The target was the bacillithiol system redox-active protein YtxJ from Bacteroidota.

Target sequence: MGWFKKSTSSDERQSINWRVLKDMEGLDMYNDLSFETPVVFFKHSTRCSISSMAKDRLERDWAYEKEEVIPVYLDLITYRDISNKLSELYGIDHESPQILLVKNGKCIHTSSHSSIDPKKLSLHIG

Starting antibody Fv, numbered sequentially along each chain: VH: EVQLVQSGAEVKKPGASVKVSCKASGYTFTKLLMHWVRQAPGQGLEWIGGIFIVIGKIFYRRKFQGRVTMTADTSTSTVYMELSSLRSEDTAVYYCARNRRAEFSFAYWGQGTLVTVSS VL: DVQVTQSPSSLSASVGDRVTITCRSSESVDSLDPFDSISWYLHKPGKAPQLLIYETSELQSGVPDRFSGSGSGTDFTLTISSLQPEDFATYYCQQTRYYTSTFGQGTKVEIK

A model of the two together, with the target as the first chain:
């Protein structure tokens, strides 16, 4: 039987600092901020178990410092107009759940459903 | 260390314009925002607006729409705020301020520039 | 536009007193969003304002721990647990929502 013990800063991994996307002004601002710091939009359905599993994985395995990437949460059930705007703005077909990694106003990586894995973001962040 | 050094005091007539400079040092100039805040005699602090330097986006309080503009010169690490159509109510100390990090609280401030508008 | 109202407008206090200043926003502040937040500043005549508290309750580096911030929704509080001679100043709350910022009208804390 193997014992796993957390040897790194578990508070940092559990302390994902979600920003909440609630309106178009916020979307505009996060797109602008992507010119300084990569932004990850997470489209989450509160009615979908696959979305809940993806959210849990992002929270459990998040290992980025606050200034490395900005995690932005979107409740796509409540804010469908913003979810549609994301697809339009970045040219990425809607999926649920879905992440869009945005840098310099452009989506440089997207993944959906069970493919969502926060550890793979490091491949696209400098 | 972060330093914001502003241009000197100005005296202007009503209807004129004033251009105040804010020279930044001690950090990457294009990384963050520069804001402007003023305080008229006997009044509180009033946010005017700011500039997101890397993209050149200007944002301002609606009462200043049409009268304020901002520019940045990356070669000198300097932001300029120009206020036009001056009136006596624009007499104030004008501060530049920089946000702390990714959030928009103002941790670093210039020394202030007194602008006096009098006939 | 968000409106921010402080109370009281002024107060008189003695060294050692506990001082509480309140800040009310006309729109709810999401305490989980650092881009929709409340900050507190100290301002003395002839000097630039000084950041005390950011993101409702976070103490800025170099600020003594007698200063604390709290609140949620529309109501926020700055507390000075034991007033010191250097704390006589005007205090401002600031709401920031995305790019926009609004200061309260200020609270002058005077020596009694």
């Amino acid at each position: 039987m193997g014992w796993f013990k957390k040897s790194t800063s578990s508070d940092e991994r559990q302390s994902i600092n979600w920003r909440v996307l609630k309106d178009m002004e916020g979307l505009d601002m996060y797109n602008d901020l992507s010119f300084e710091t990569p932004v990850v939009f997470f489209k989450h359905s509160t009615r979908c178990s696959i979305s809940s599993m993806a959210k849990d994985r992002l929270e459990r395995d998040w290992a980025y410092e606050k200034e490395e990437v900005i995690p932005v949460y979107l409740d796509l059930i409540t804010y469908r107009d913003i979810s549609n705007k994301l697809s339009e703005l970045y040219g990425i077909d809607h999926e649920s759940p879905q992440i869009l990694l945005v840098k310099n106003g452009k989506c440089i990586h997207t993944s959906s459903h069970s493919s969502i894995d926060p550890k793979k973001l490091s491949l696209h962040i400098g | 260390e972060v330093q914001l050094v502003q241009s000197g005091a100005e005296v202007k007539k009503p209807g004129a314009s004033v251009k105040v400079s804010c020279k930044a040092s001690g950090y990457t100039f294009t990384k963050l925002l520069m804001h402007w805040v003023r305080q008229a005699p006997g009044q509180g602090l009033e946010w005017i607006g700011g500039i997101f330097i890397v993209i050149g986006k200007i944002f301002y309080r609606r009462k200043f729409q049409g009268r304020v503009t901002m520019t940045a010169d990356t070669s000198t690490s300097t932001v300029y705020m120009e206020l036009s159509s001056l009136r006596s109510e624009d007499t104030a100390v004008y501060y530049c301020a920089r946000n702390r990090r990714a959030e928009f609280s103002f941790a670093y401030w210039g020394q202030g520039t007194l602008v006096t508008v009098s006939s | 536009d968000v409106q921010v109202t402080q109370s009281p407008s002024s107060l008189s206090a003695s060294v050692g007193d506990r001082v509480t200043i309140t800040c009310r926003s006309s729109e709810s502040v999401d305490s989980l969003d650092p881009f929709d937040s409340i900050s507190w500043y100290l301002h003395k005549p002839g000097k630039a304002p000084q950041l005390l508290i950011y993101e409702t309750s976070e103490l800025q580096s170099g600020v003594p721990d007698r200063f604390s911030g709290s609140g949620s929704g529309t109501d926020f509080t700055l507390t000075i647990s034991s007033l010191q001679p250097e704390d006589f100043a005007t205090y401002y709350c600031q709401q920031t929502r995305y790019y926009t910022s609004t200061f309260g009208q200020g609270t002058k804390v005077e020596i009694k």

All structures and changes in binding were computed, and none was checked by experiment.

## Mutant 1

The first mutant was VH p.Lys57Val + VL p.Asp33Tyr. The lysine had formed a salt bridge with target Asp32, while the aspartate grazed target Arg19, Val20 and Tyr30. Predicted affinity decreased sharply, and the starting design was kept. No reliable pose emerged; the missing positive charge was a plausible cause, although the tyrosine could also have contributed.

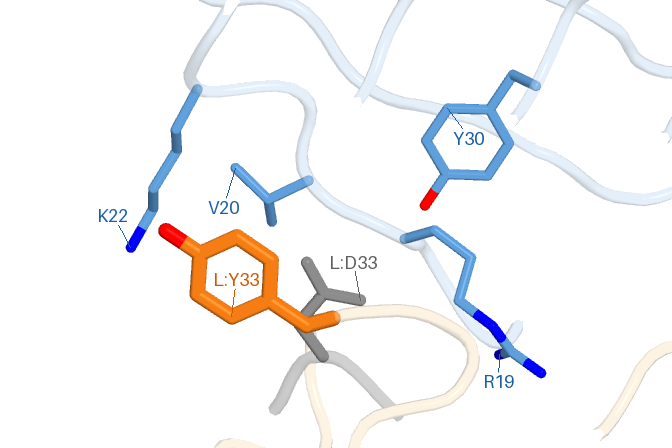
VL p.Asp33Tyr near target Arg19, Val20, Lys22 and Tyr30, with the old side chain gray, the new one orange and target residues blue. The close-ups each come from a single predicted structure, whose polar contacts are dashed; some don't hold up in repeat predictions, and the text doesn't count them.

## Mutant 2

VH p.Arg101Pro + VH p.Ala102Tyr replaced an arginine paired with target Glu67 and an alanine with no lasting contact. The modelled interaction got stronger, making this the best design so far. Pro101 made no steady contact, but Tyr102 lay against target Thr37, Lys66 and Glu67. VL Asp33 settled against target Arg19, and VH Leu32 lost a backbone hydrogen bond to target Glu36. The new aromatic surface may have outweighed the lost salt bridge, or proline may have favorably shaped the loop.

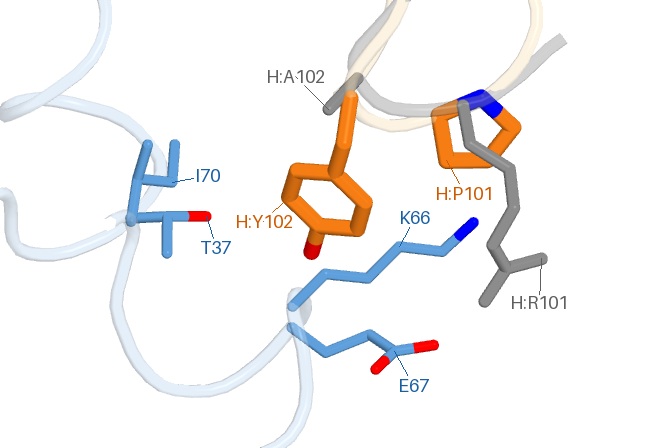
VH p.Arg101Pro + VH p.Ala102Tyr with target Thr37, Lys66, Glu67 and Ile70.

## Mutant 3

VH p.Phe52Glu + VL p.Tyr99Arg exchanged two rings for charges. The phenylalanine had covered target Asp32, Leu33 and Glu36; the tyrosine had touched target Met29 and hydrogen-bonded to Asp32. The pair was predicted to be very harmful and was dropped. The complex could not be modelled confidently, but glutamate beside two target acids was a likely liability.

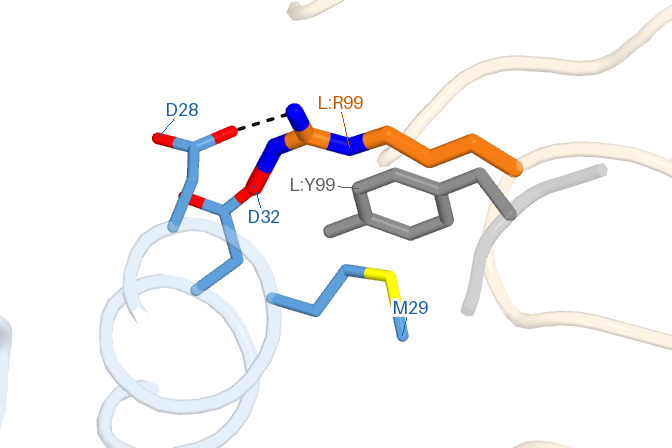
VL p.Tyr99Arg with target Asp28, Met29 and Asp32.

## Mutant 4

In VH p.Phe104Tyr + VL p.Asp30Leu, the old residues had respectively touched target Met29 and formed a salt bridge with target Lys22. Predicted affinity hardly changed, and neither substitution was kept. Tyr104 had no stable contact, while Leu30 rested against target Val20 and Lys22. VH Tyr102 gained a hydrogen bond to target Thr37, and VL Phe35 left target Arg19, so gains and losses may have cancelled.

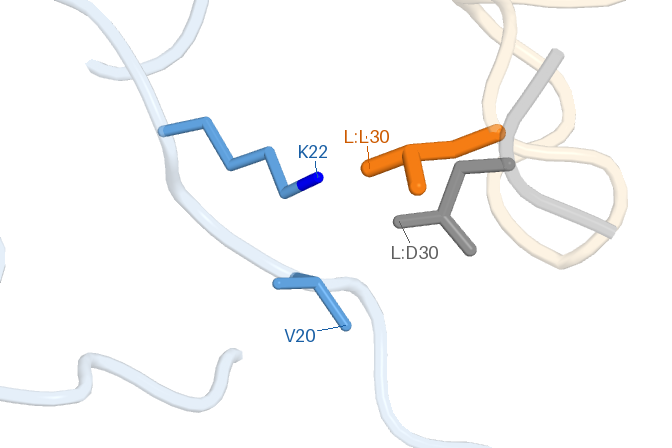
VL p.Asp30Leu with target Val20 and Lys22.

## Mutant 5

VH p.Ile55His altered a residue lying against target Asp32 and Phe35. It was expected to hurt binding, so isoleucine stayed. Histidine reached the same partners, though VL Asp33 lost its packing against target Arg19. The contacts offered no clear explanation.

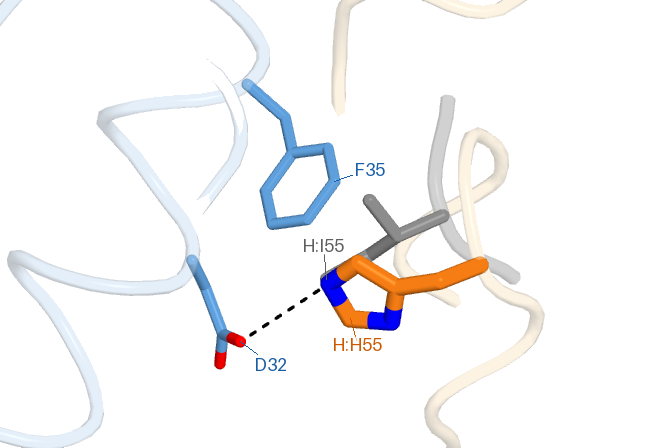
VH p.Ile55His with target Asp32 and Phe35.

## Mutant 6

VH p.Phe104Tyr + VL p.Tyr98Asn changed two neighbors of target Met29, with Tyr98 also covering target Asp23, Glu25 and Gly26. The modelled interaction got much weaker, and the mutant was discarded. No dependable pose was found. Because Tyr104 had been tolerated in mutant 4, losing the broad ring of Tyr98 was the likelier cause.

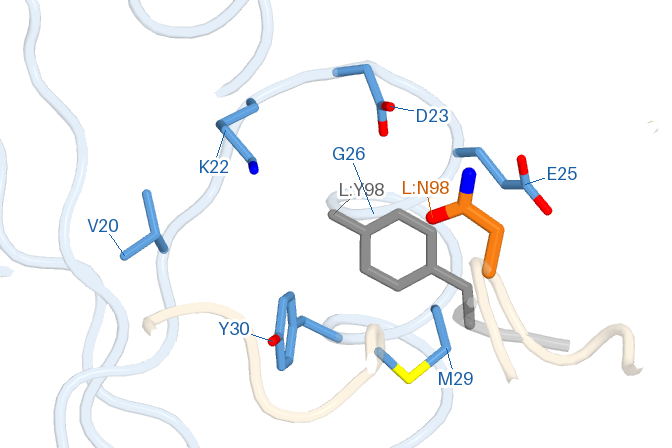
VL p.Tyr98Asn laid onto the earlier design's pose, with target residues including Asp23, Glu25, Gly26 and Met29.

## Mutant 7

Next came VL p.Asp33Glu + VL p.Pro34Val. Both old residues had touched target Arg19, and the aspartate had also hydrogen-bonded to target Tyr30. The pair was predicted to be harmless, without benefit, and was not adopted. In a shifted pose, Val34 engaged target Tyr30 and Glu33 reached target Val20 and Lys22. VL Glu55 gained a salt bridge to target Arg19, but repulsion between Glu33 and target Asp23, along with packing lost elsewhere, may have offset the gains.

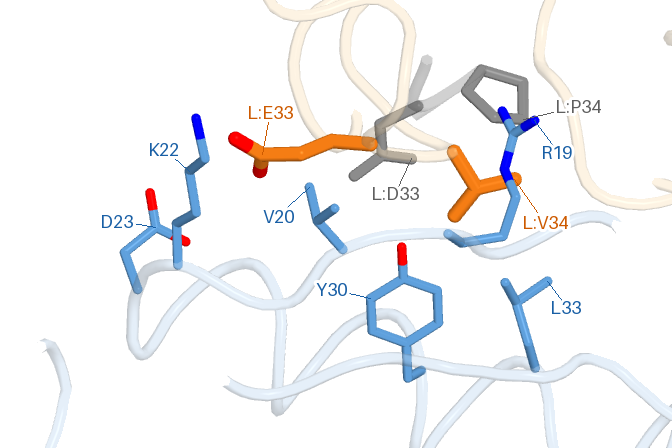
VL p.Asp33Glu + VL p.Pro34Val with target Arg19, Val20, Lys22, Asp23, Tyr30 and Leu33.

## Mutant 8

VH p.Phe52Tyr + VL p.Leu32Trp enlarged the ring over target Asp32, Leu33 and Glu36, and a leucine that skimmed target Asn17 through Val20. Predicted affinity decreased, and both substitutions were set aside. Tyr52 hydrogen-bonded to target Glu36 but lost Leu33, Trp32 remained peripheral, and VH Tyr102 came off target Lys66. Lost hydrophobic contact may have mattered, though neither substitution was tested alone.

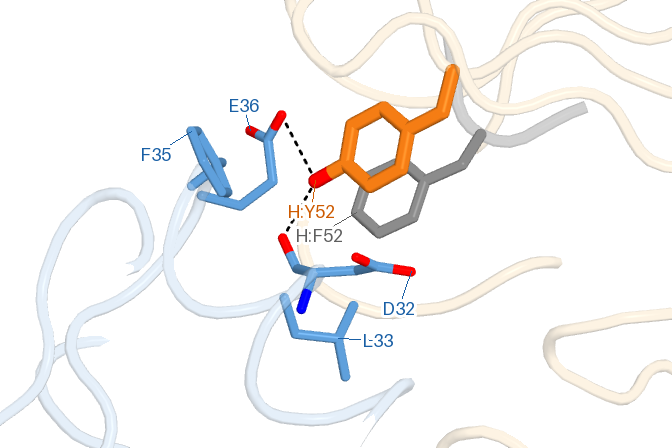
VH p.Phe52Tyr with target Asp32, Leu33, Phe35 and Glu36.

## Mutant 9

VL p.Leu32Glu put an acid in place of the same loosely engaged leucine. The modelled interaction stayed about as strong, leaving mutant 2 the best design so far. Glu32 touched target Val20 and formed a salt bridge with Lys22, while VL Asp33 lost its packing against target Arg19. An exposed salt bridge may barely have repaid the cost of displacing water.

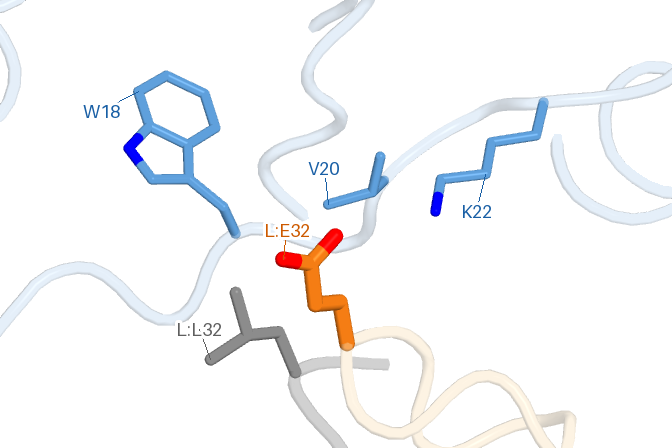
VL p.Leu32Glu with target Trp18, Val20 and Lys22.

## Mutant 10

VH p.Lys57Asn + VH p.Tyr102Gln replaced the lysine, which by then bridged target Asp28 and Asp32, and the ring against target Thr37, Lys66 and Glu67. This was expected to hurt binding greatly and was not carried forward. Asn57 hydrogen-bonded to target Asp32, and Gln102 to target Arg19, Thr37 and the Lys66 backbone. These bonds apparently could not replace the charge, the ring, or both.

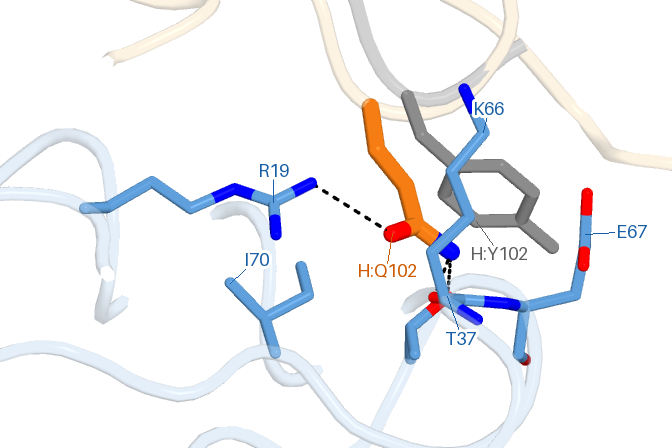
VH p.Tyr102Gln with target Arg19, Thr37, Lys66, Glu67 and Ile70.

## Mutant 11

VL p.Tyr99His shortened a side chain that had touched target Met29 and Asp32, hydrogen-bonding to the latter. It was predicted to be harmful, and tyrosine was retained. The pose moved, and histidine kept only the Met29 contact, probably because it lacked the reach of the tyrosine hydroxyl.

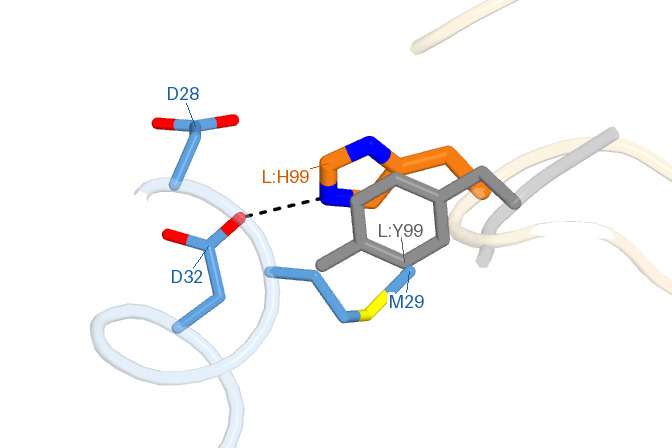
VL p.Tyr99His with target Asp28, Met29 and Asp32.

## Mutant 12

VH p.Lys57Asn was then tried alone, replacing the partner of target Asp28 and Asp32. Predicted affinity decreased steeply, so lysine stayed. Although there was no trustworthy pose to inspect, the result agreed with mutants 1 and 10 and suggested that this acidic patch needed a positive charge.

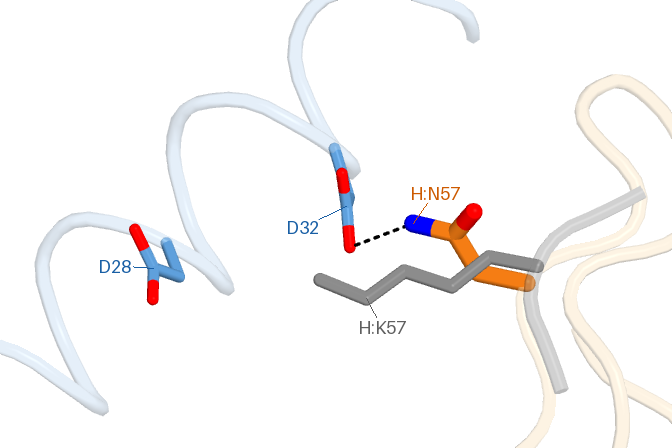
VH p.Lys57Asn with target Asp28 and Asp32.

## Mutant 13

VL p.Leu32Glu + VL p.Asp33Asn changed the peripheral leucine and the aspartate contacting target Arg19 and Tyr30. The combination was expected to help and became the best design so far. Glu32 formed a salt bridge with target Lys22, Asn33 had no persistent contact, and VH Tyr102 hydrogen-bonded to target Thr37. Since Glu32 alone had made little difference, removing the adjacent charge may have let its bridge pay off, although Asn33 could have helped independently.

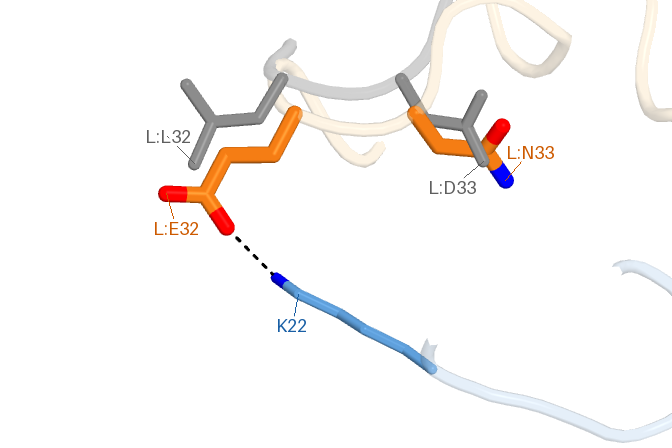
VL p.Leu32Glu + VL p.Asp33Asn near target Lys22, with the old binder laid onto the new pose.

## Mutant 14

VL p.Pro34Leu replaced a proline that touched only target Arg19. Predicted affinity increased substantially, giving a new best design so far. Leucine spanned target Arg19, Tyr30 and Ile70. VH Phe104 reached target Leu33, VL Glu32 made a backbone-to-backbone hydrogen bond with target Val20, and VL Glu55 paired with target Arg19, although the bond to target Thr37 disappeared. A longer hydrophobic side chain and freer backbone probably seated the loop better. Valine in mutant 7 had shorter reach and different neighbors.

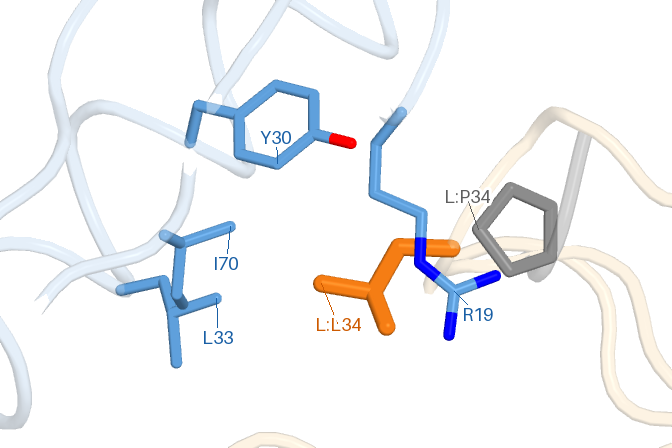
VL p.Pro34Leu with target Arg19, Tyr30, Leu33 and Ile70.

## Mutant 15

VH p.Phe52Leu + VH p.Phe106Leu removed one ring lying against target Asp32 and Leu33 and another without steady target contact. The modelled interaction got weaker, and the pair was rejected. Leu52 retained only target Asp32, Leu106 remained unengaged, and VH Phe104 also lost target Leu33. Uncovering that leucine, as in mutant 8, was a plausible cause, but an indirect effect of Leu106 remained possible.

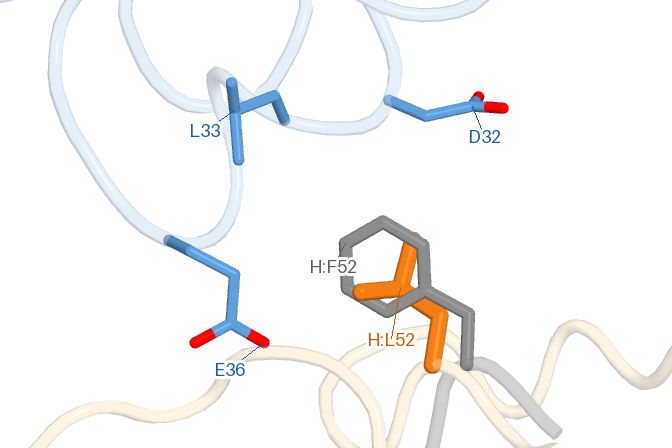
VH p.Phe52Leu with target Asp32, Leu33 and Glu36.

## The resulting design

Mutant 14 was the overall best, with predicted affinity far above the start. It carried VH p.Arg101Pro + VH p.Ala102Tyr + VL p.Leu32Glu + VL p.Asp33Asn + VL p.Pro34Leu.

Final sequence: VH: EVQLVQSGAEVKKPGASVKVSCKASGYTFTKLLMHWVRQAPGQGLEWIGGIFIVIGKIFYRRKFQGRVTMTADTSTSTVYMELSSLRSEDTAVYYCARNRPYEFSFAYWGQGTLVTVSS VL: DVQVTQSPSSLSASVGDRVTITCRSSESVDSENLFDSISWYLHKPGKAPQLLIYETSELQSGVPDRFSGSGSGTDFTLTISSLQPEDFATYYCQQTRYYTSTFGQGTKVEIK

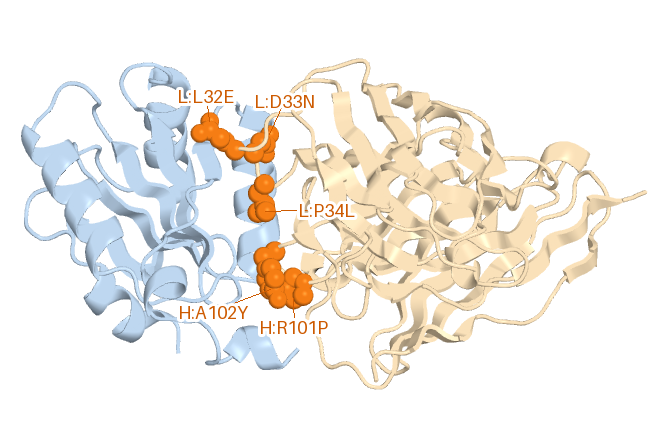
The final complex, with the target pale blue, the binder pale orange and side chains that differ from the start as orange spheres.

Along the target helix, the predictions favored a positive charge at VH 57 facing Asp32, phenylalanine at VH 52 over Leu33, and isoleucine at VH 55 against Phe35. They also favored tyrosines at VL 98 and 99, which surrounded target Met29 and hydrogen-bonded to nearby acids. The clearest single gain came from leucine at VL 34, reaching target Tyr30 and Ile70. Proline and tyrosine at VH 101 and 102 were favored as a pair, as were glutamate and asparagine at VL 32 and 33 near target Lys22.

The predictions argued against neutralizing VH Lys57, putting histidine at VH 55, or trading the rings at VH 52, VL 98 and VL 99 for smaller or charged side chains, though the evidence at VH 52 and VL 98 came only from paired substitutions.